# Mutating an antibody Fv against a bacterial DUF2188 domain-containing protein

The target, a bacterial DUF2188 domain-containing protein: MAGRNIHVTPHGNGWNVSREGEPVASSHHDTQEEAIEVATDAARRDRVELLVHGRDGQIRMRNSFGHDPAASKG

The starting antibody Fv: VH: QVQLVQSGAEVKKPGASVKVSCKASGYTSLYYNINWVRQAPGQGLEWMGWIFVKFNNPNYAQKVQGRVTMTADTSTSTAYMDLRSLRSDDTAVYYCARDDNSDDIEGMYVWGQGTTVTVSS VL: DIVMTQTPLSLSVTPGQPASISCKSSQSLLAKKDITNLYWYLQKPGQPPQLLIYKASNRFSGVPDRFSGSGSGTDFTLKISRVEAEDVGIYYCMQNRQLPPTFGQGTKVEIK

Modelled complex:
């Protein structure tokens, strides 16, 4: 299956973890930290980017996993 | 109470490098950005980039891309900004500023005291 | 980049009188969830900037209620209802709607 980037987005009073192109979020978490931890594991397994959105919709963090370890600064 | 304490003033010659540190205290999480903002003498504020501390993941302003490296040491709660190939127009006060990803502010709300970097022949 | 334009660039105020600073952005600062990514900072002499107002109209913790922010879209105002000696310094607006965050050129407020 082709790798799909993982997004952490605000939803209700918490945070969703979802994959690009999928209509339903993979999970929902009370805190952004919990969502980021889950999303990081998924992005590392899939070797895709993790994108974390602020409450305003802006990307606040972007991290790439696994597609070029030498270029990822460590 | 969150505080950011920066390293001391630096005097450098053109072509040299400078590395400014920003030590954080009062943190319970690593899930935030440290921004670097500079202010040339008599001038306004210019954003240089940020680093997401948890993953040591930087994002640089285009103007300084290629000359700057931003890093973080999570074990010491210290962020670093290394600016290379210094020019006289890099003379400025360099600030670090904290921005939380998950709070209602979503902007720089705690600033370090500033580090003066003077680049002169 | 979004250009932030402040007026006036300098303001002399009699103590106890009001002050008003305008900030205009080259593009709308309205984001999702009706959030407006406009921030106001005060830089007192010899100090780093300190946050006064976030998201156009919200006072940051510990900021006196004589400070208020208003506006939407591209036109924003910071008001000080009664200027005190401790309010002296340079005021900056900043947009955080898109990267890079950009600041206005500053408004120097002094007591006459």

The site has two parts. One is a target loop, R55 to I59, with the strand residues that flank it, G54 and R60 to N63. It offers charged side chains, backbone groups for hydrogen bonding and the hydrophobic M61. The other is a helix face made of Q32, E33, I36, E37 and T40, with W15 on a strand nearby.

Antibody residues are marked HC (heavy chain) or LC (light chain) and are numbered sequentially along each chain, not by an antibody scheme. Every structure and every effect on binding described here comes from computation, not from experiment. Each round starts from the best design so far and is compared with it.

## Round 1: HC N56G

HC N56 lies in CDR-H2 and makes no lasting contact with the target. Replacing it with glycine leaves predicted binding essentially unchanged. The glycine makes no steady contact either, which suggests that the interface does not rely on this side chain. The mutation is not kept.

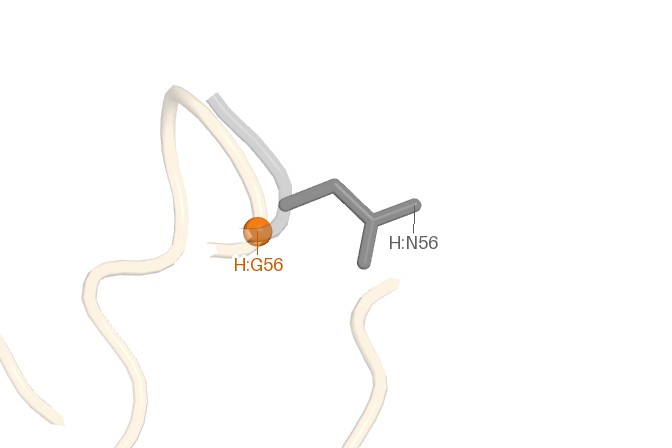
HC N56G, with the old side chain in gray and the new residue in orange; target residues, blue in other close-ups, are too distant to be drawn. The close-ups each come from a single predicted structure, whose polar contacts are dashed; a bond that most other predictions lack is treated as absent in the text.

## Round 2: HC S102M

In CDR-H3, HC S102 rests against target Q32 and hydrogen-bonds through its backbone to target R55. Methionine here is predicted to impair binding, so serine stays. The variant cannot be placed reliably on the target, leaving its contacts unknown. A long, nonpolar side chain may fit poorly beside the polar Q32.

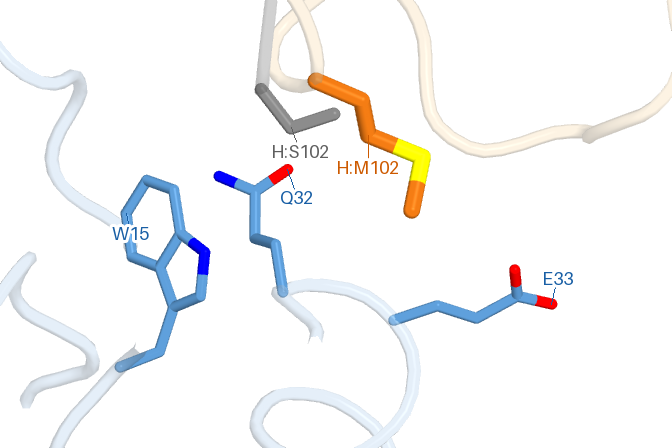
HC S102M beside target W15, Q32 and E33.

## Round 3: HC N101G

The neighboring HC N101 lies against target R60, and glycine removes its side chain. The result is a predicted loss, and the mutation is dropped. No dependable model of the complex emerges. The cost could come from lost packing around R60, from a more flexible CDR-H3, or from both.

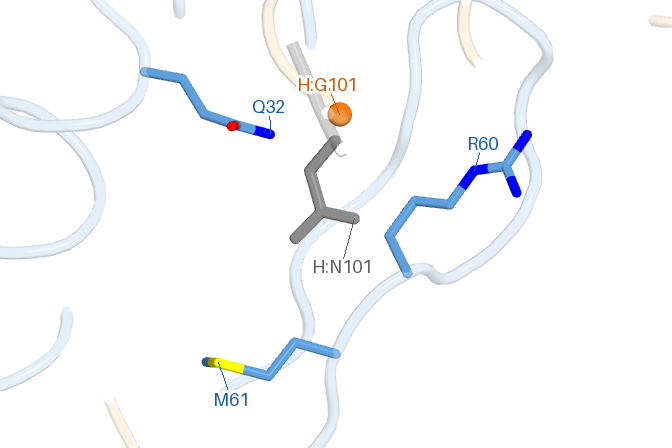
HC N101G with target Q32, R60 and M61.

## Round 4: LC A31F

LC A31, in CDR-L1, sits against D56 of the target loop. Exchanging its methyl group for the aromatic side chain of phenylalanine is predicted to impair binding, and alanine is retained. How the variant would sit is uncertain, but a plausible reading is that a large hydrophobic ring has little room so close to a charged loop.

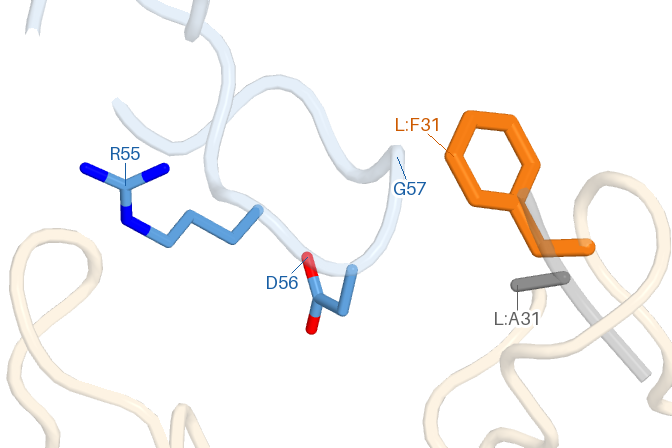
LC A31F next to target R55, D56 and G57.

## Round 5: HC S102D

HC S102, which touches target Q32 and bonds through its backbone to target R55, now becomes aspartate. Predicted binding stays about level, and the starting design remains the best so far.

The aspartate lies against target W15 and Q32 and forms a salt bridge with R55, while the backbone hydrogen bond is no longer seen. The new charge pair may only repay that bond and the cost of stripping water from a carboxylate. Together with round 2, this suggests that the position suits short, polar side chains.

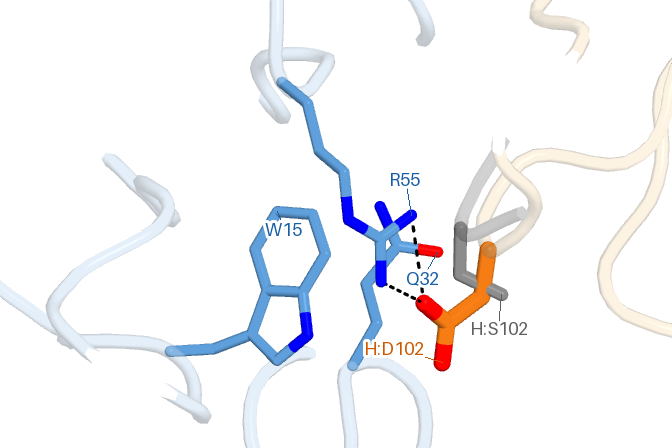
HC S102D with target W15, Q32 and R55.

## Round 6: HC F55N and HC N57Q

Both mutations fall in CDR-H2. HC F55 covers target I36, T40 and M61, while HC N57 hydrogen-bonds to target N63 and to the backbone of target R62. The pair brings a predicted loss and is discarded.

There is no trustworthy structure to inspect. Asparagine is probably a poor substitute for a ring on a largely hydrophobic patch, and the longer glutamine may misplace its amide, but the two effects cannot be separated.

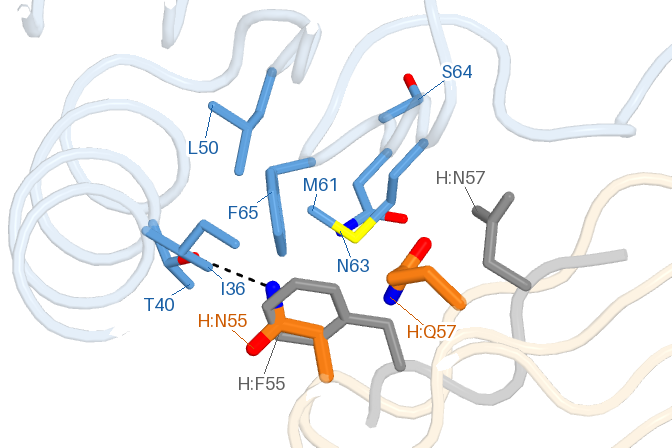
HC F55N and HC N57Q, with target residues including I36, T40, M61 and N63.

## Round 7: HC D99Y and LC R97Y

HC D99, in CDR-H3, forms a salt bridge with target R60, whereas LC R97, in CDR-L3, only grazes target Q58. Turning both into tyrosine gives a large predicted loss, and neither is kept.

The variant finds no well-defined position on the target. Removing the charge partner of R60 is a natural suspect, although the LC mutation could also contribute.

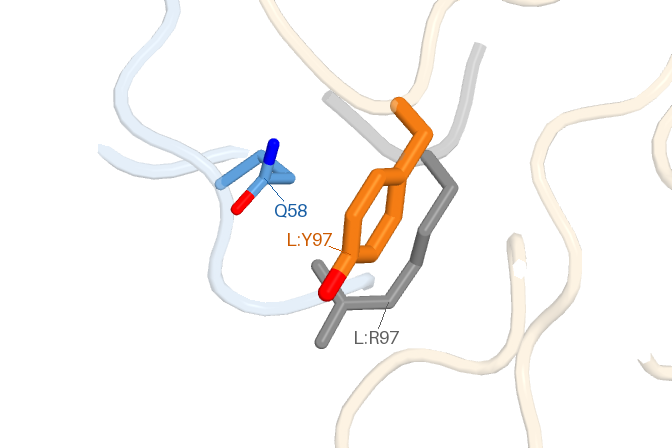
LC R97Y near target Q58.

## Round 8: HC Y31W

HC Y31, in CDR-H1, leans on E33 and I36 of the target helix. Tryptophan, a larger aromatic residue, is predicted to impair binding, so tyrosine remains. The new contacts cannot be read with confidence. The bulkier indole may not fit this helix face, or the tyrosine hydroxyl may matter beside its acidic residues.

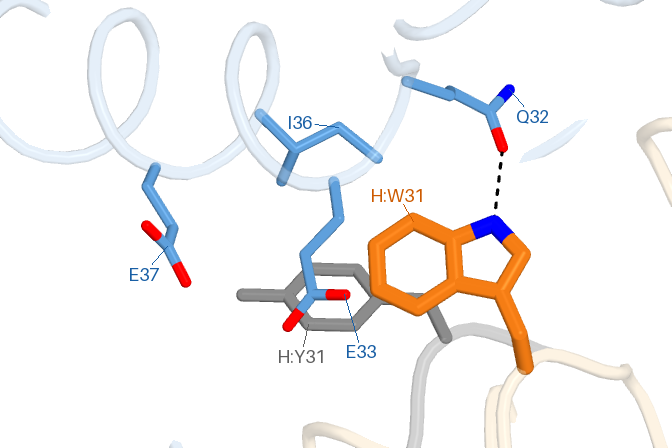
HC Y31W against target Q32, E33, I36 and E37.

## Round 9: LC K33G and LC N37T

In CDR-L1, LC K33 brushes target R55, and LC N37 hydrogen-bonds to target D56. Together, the mutations to glycine and threonine are predicted to improve binding, and this variant becomes the best design so far.

LC G33 has no steady target contact, and LC T37 rests against D56 without the former hydrogen bond. Elsewhere, HC Y31 gains a hydrogen bond to target E37. Removing a lysine near an arginine may ease repulsion, and the compact threonine may let the antibody settle differently. Neither mutation is tested alone, so the gain belongs to the pair.

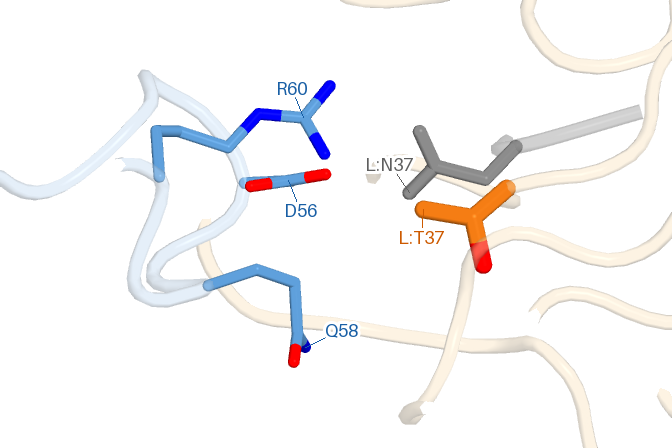
LC N37T with target D56, Q58 and R60.

## Round 10: HC I34L

HC I34 belongs to CDR-H1 but has no persistent contact with the target. Changing it to its isomer leucine produces a large predicted gain, and the mutation is carried forward.

The leucine does not engage the target either, though HC Y31 now packs against target E37 as well as bonding to it. Moving the side-chain branch may adjust how CDR-H1 is supported from beneath. The contacts alone do not explain a gain of this size.

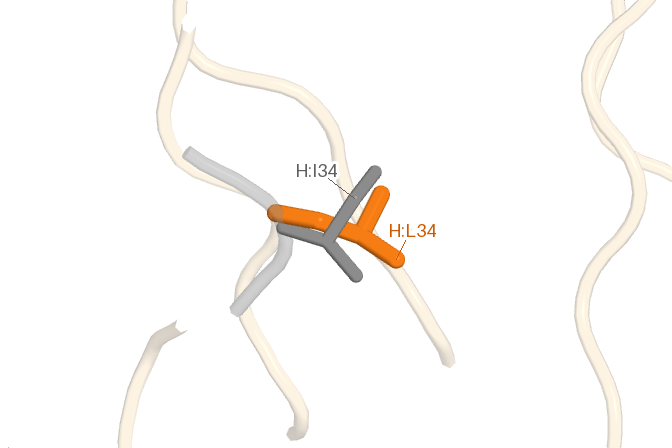
HC I34L, with no target residue near enough to be drawn.

## Round 11: HC F52L and LC T37R

HC F52, in CDR-H2, presses on target M61, and LC T37 touches target D56. Leucine and arginine at these positions are predicted to impair binding severely, so the round 10 design stands.

The modelled complex is too uncertain to give contacts. Arginine could in principle pair with D56, but it is long and would bring positive charge near target R55 and R60. Leucine, meanwhile, offers M61 less surface than a ring does. Either change, or both, could be responsible.

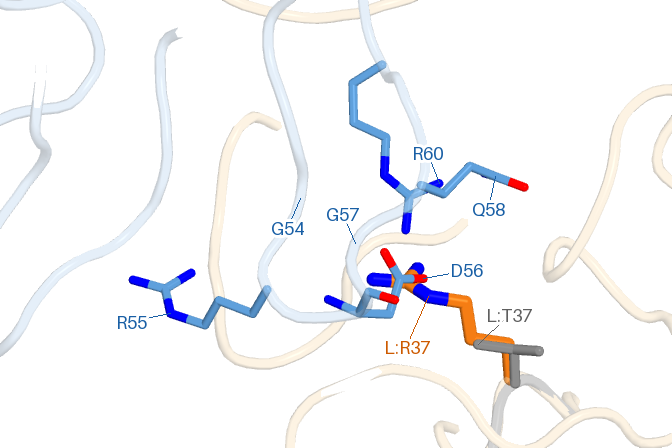
LC T37R, with the variant laid onto the earlier design's pose, among target G54 to Q58 and R60.

## Round 12: LC K32D

LC K32, in CDR-L1, lies along target D56 and G57 and shares a backbone-to-backbone hydrogen bond with D56. Reversing its charge makes no appreciable difference to predicted binding, and lysine stays. Aspartate preserves the same contacts, so this position probably works mainly through its backbone.

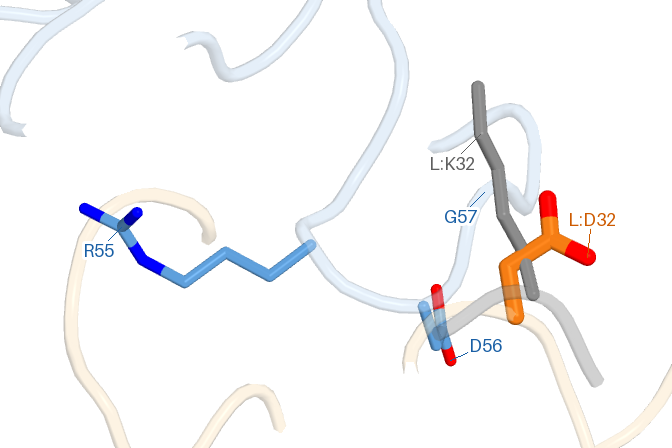
LC K32D alongside target R55, D56 and G57.

## Round 13: LC N96F

LC N96, in CDR-L3, has a backbone hydrogen bond to target Q58 in the starting design, but in the best design so far it only skims target D56, Q58 and R60. Phenylalanine yields a predicted gain and joins the mutations already kept.

With LC F96, the backbone bond to Q58 returns. The ring itself shows no clear packing on the target, so it may act by steadying CDR-L3 in a shape that presents the backbone well.

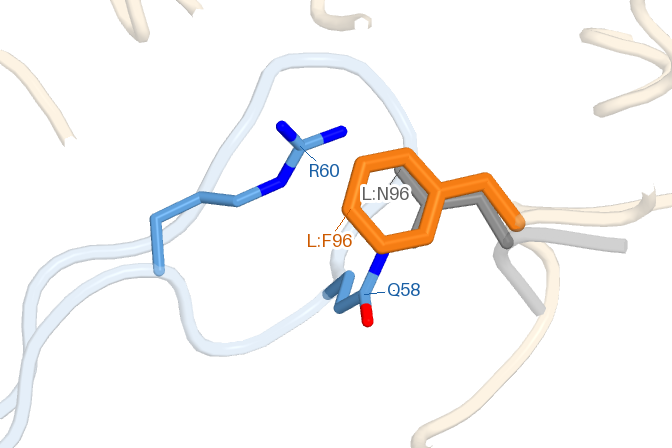
LC N96F with target Q58 and R60.

## Round 14: HC N33S and HC E106Q

HC N33, in CDR-H1, hydrogen-bonds to the backbone of target R60. HC E106, in CDR-H3, lies over target G54 and R55, bonds to the R55 backbone and uses its own backbone to bond to R60. It also sits near the like charge of target D56. Substituting serine and glutamine leads to a large predicted loss, and both are rejected.

No reliable arrangement of the complex is found. Any relief of repulsion with D56 appears to be outweighed: serine may be too short to reach the target backbone, or glutamine may accept a hydrogen bond less well than glutamate.

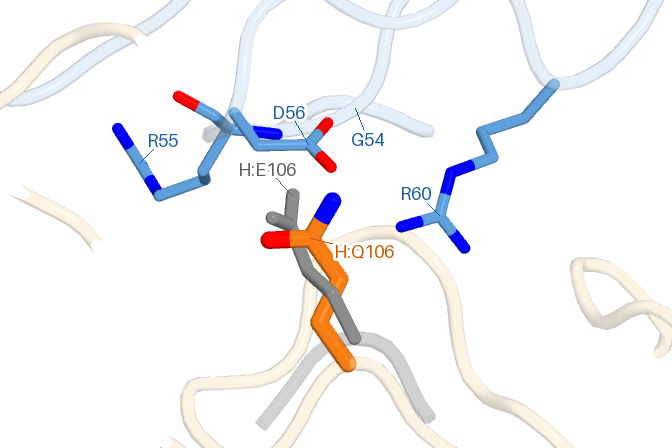
HC E106Q with target G54, R55, D56 and R60.

## Round 15: HC E106D

HC E106, with its contacts to target G54, R55 and R60, now changes alone to aspartate, which has the same charge and is one methylene shorter. This is predicted to impair binding greatly, and glutamate is retained.

The aspartate keeps those contacts and adds packing on target D56 and a hydrogen bond to its backbone, with the like charges still close. Elsewhere, however, HC Y31 stops packing on target E37, HC D103 loses its backbone bond to target R55, and LC A31 comes away from D56. The shorter side chain may hold the loop only by shifting the rest of the interface. Added local contacts need not mean a better design.

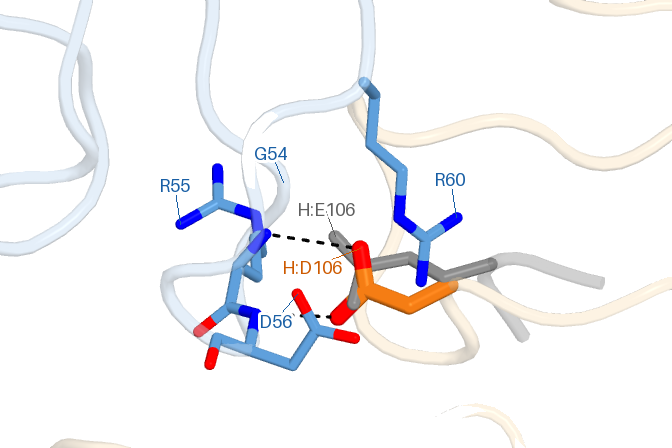
HC E106D beside target G54, R55, D56 and R60.

## The final design

The best design overall comes from round 13 and carries HC I34L, LC K33G, LC N37T and LC N96F. It shows a large predicted gain over the start, and its modelled interface is moderately confident.

Its sequence: VH: QVQLVQSGAEVKKPGASVKVSCKASGYTSLYYNLNWVRQAPGQGLEWMGWIFVKFNNPNYAQKVQGRVTMTADTSTSTAYMDLRSLRSDDTAVYYCARDDNSDDIEGMYVWGQGTTVTVSS VL: DIVMTQTPLSLSVTPGQPASISCKSSQSLLAKGDITTLYWYLQKPGQPPQLLIYKASNRFSGVPDRFSGSGSGTDFTLKISRVEAEDVGIYYCMQFRQLPPTFGQGTKVEIK

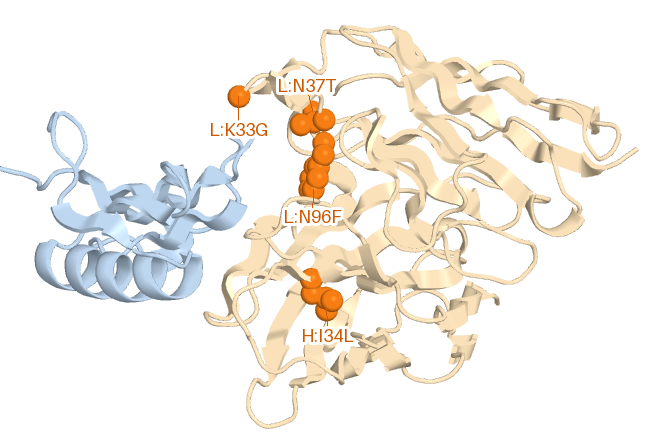
The whole final complex, with the target in pale blue, the antibody in pale orange and the side chains that differ from the start as orange spheres.

## What this target wants from a binder

The predictions favor aromatic side chains over the target helix and M61: HC Y31 on E33, I36 and E37, HC F55 across I36, T40 and M61, and HC F52 on M61. Around target R60 they favor the acidic HC D99 and the amides of HC N33 and HC N101, with HC W50 adding packing. The evidence for HC N33, F52, F55 and D99 comes from contacts and paired mutations only, and HC W50 is untested.

Along the target loop, the models prefer the full reach of glutamate at HC 106, a short polar residue at HC 102, and compact residues at LC 31 and probably LC 37. LC 32 accepts either charge. Positions with little side-chain contact also deserve attention, since leucine at HC 34 and phenylalanine at LC 96 each improve predicted binding, perhaps by shaping their loops.

The predictions argue against extra bulk at HC 31, HC 102 or LC 31, against trimming HC 101 or HC 106, and, less directly, against giving up the CDR-H2 phenylalanines or the salt bridge to target R60.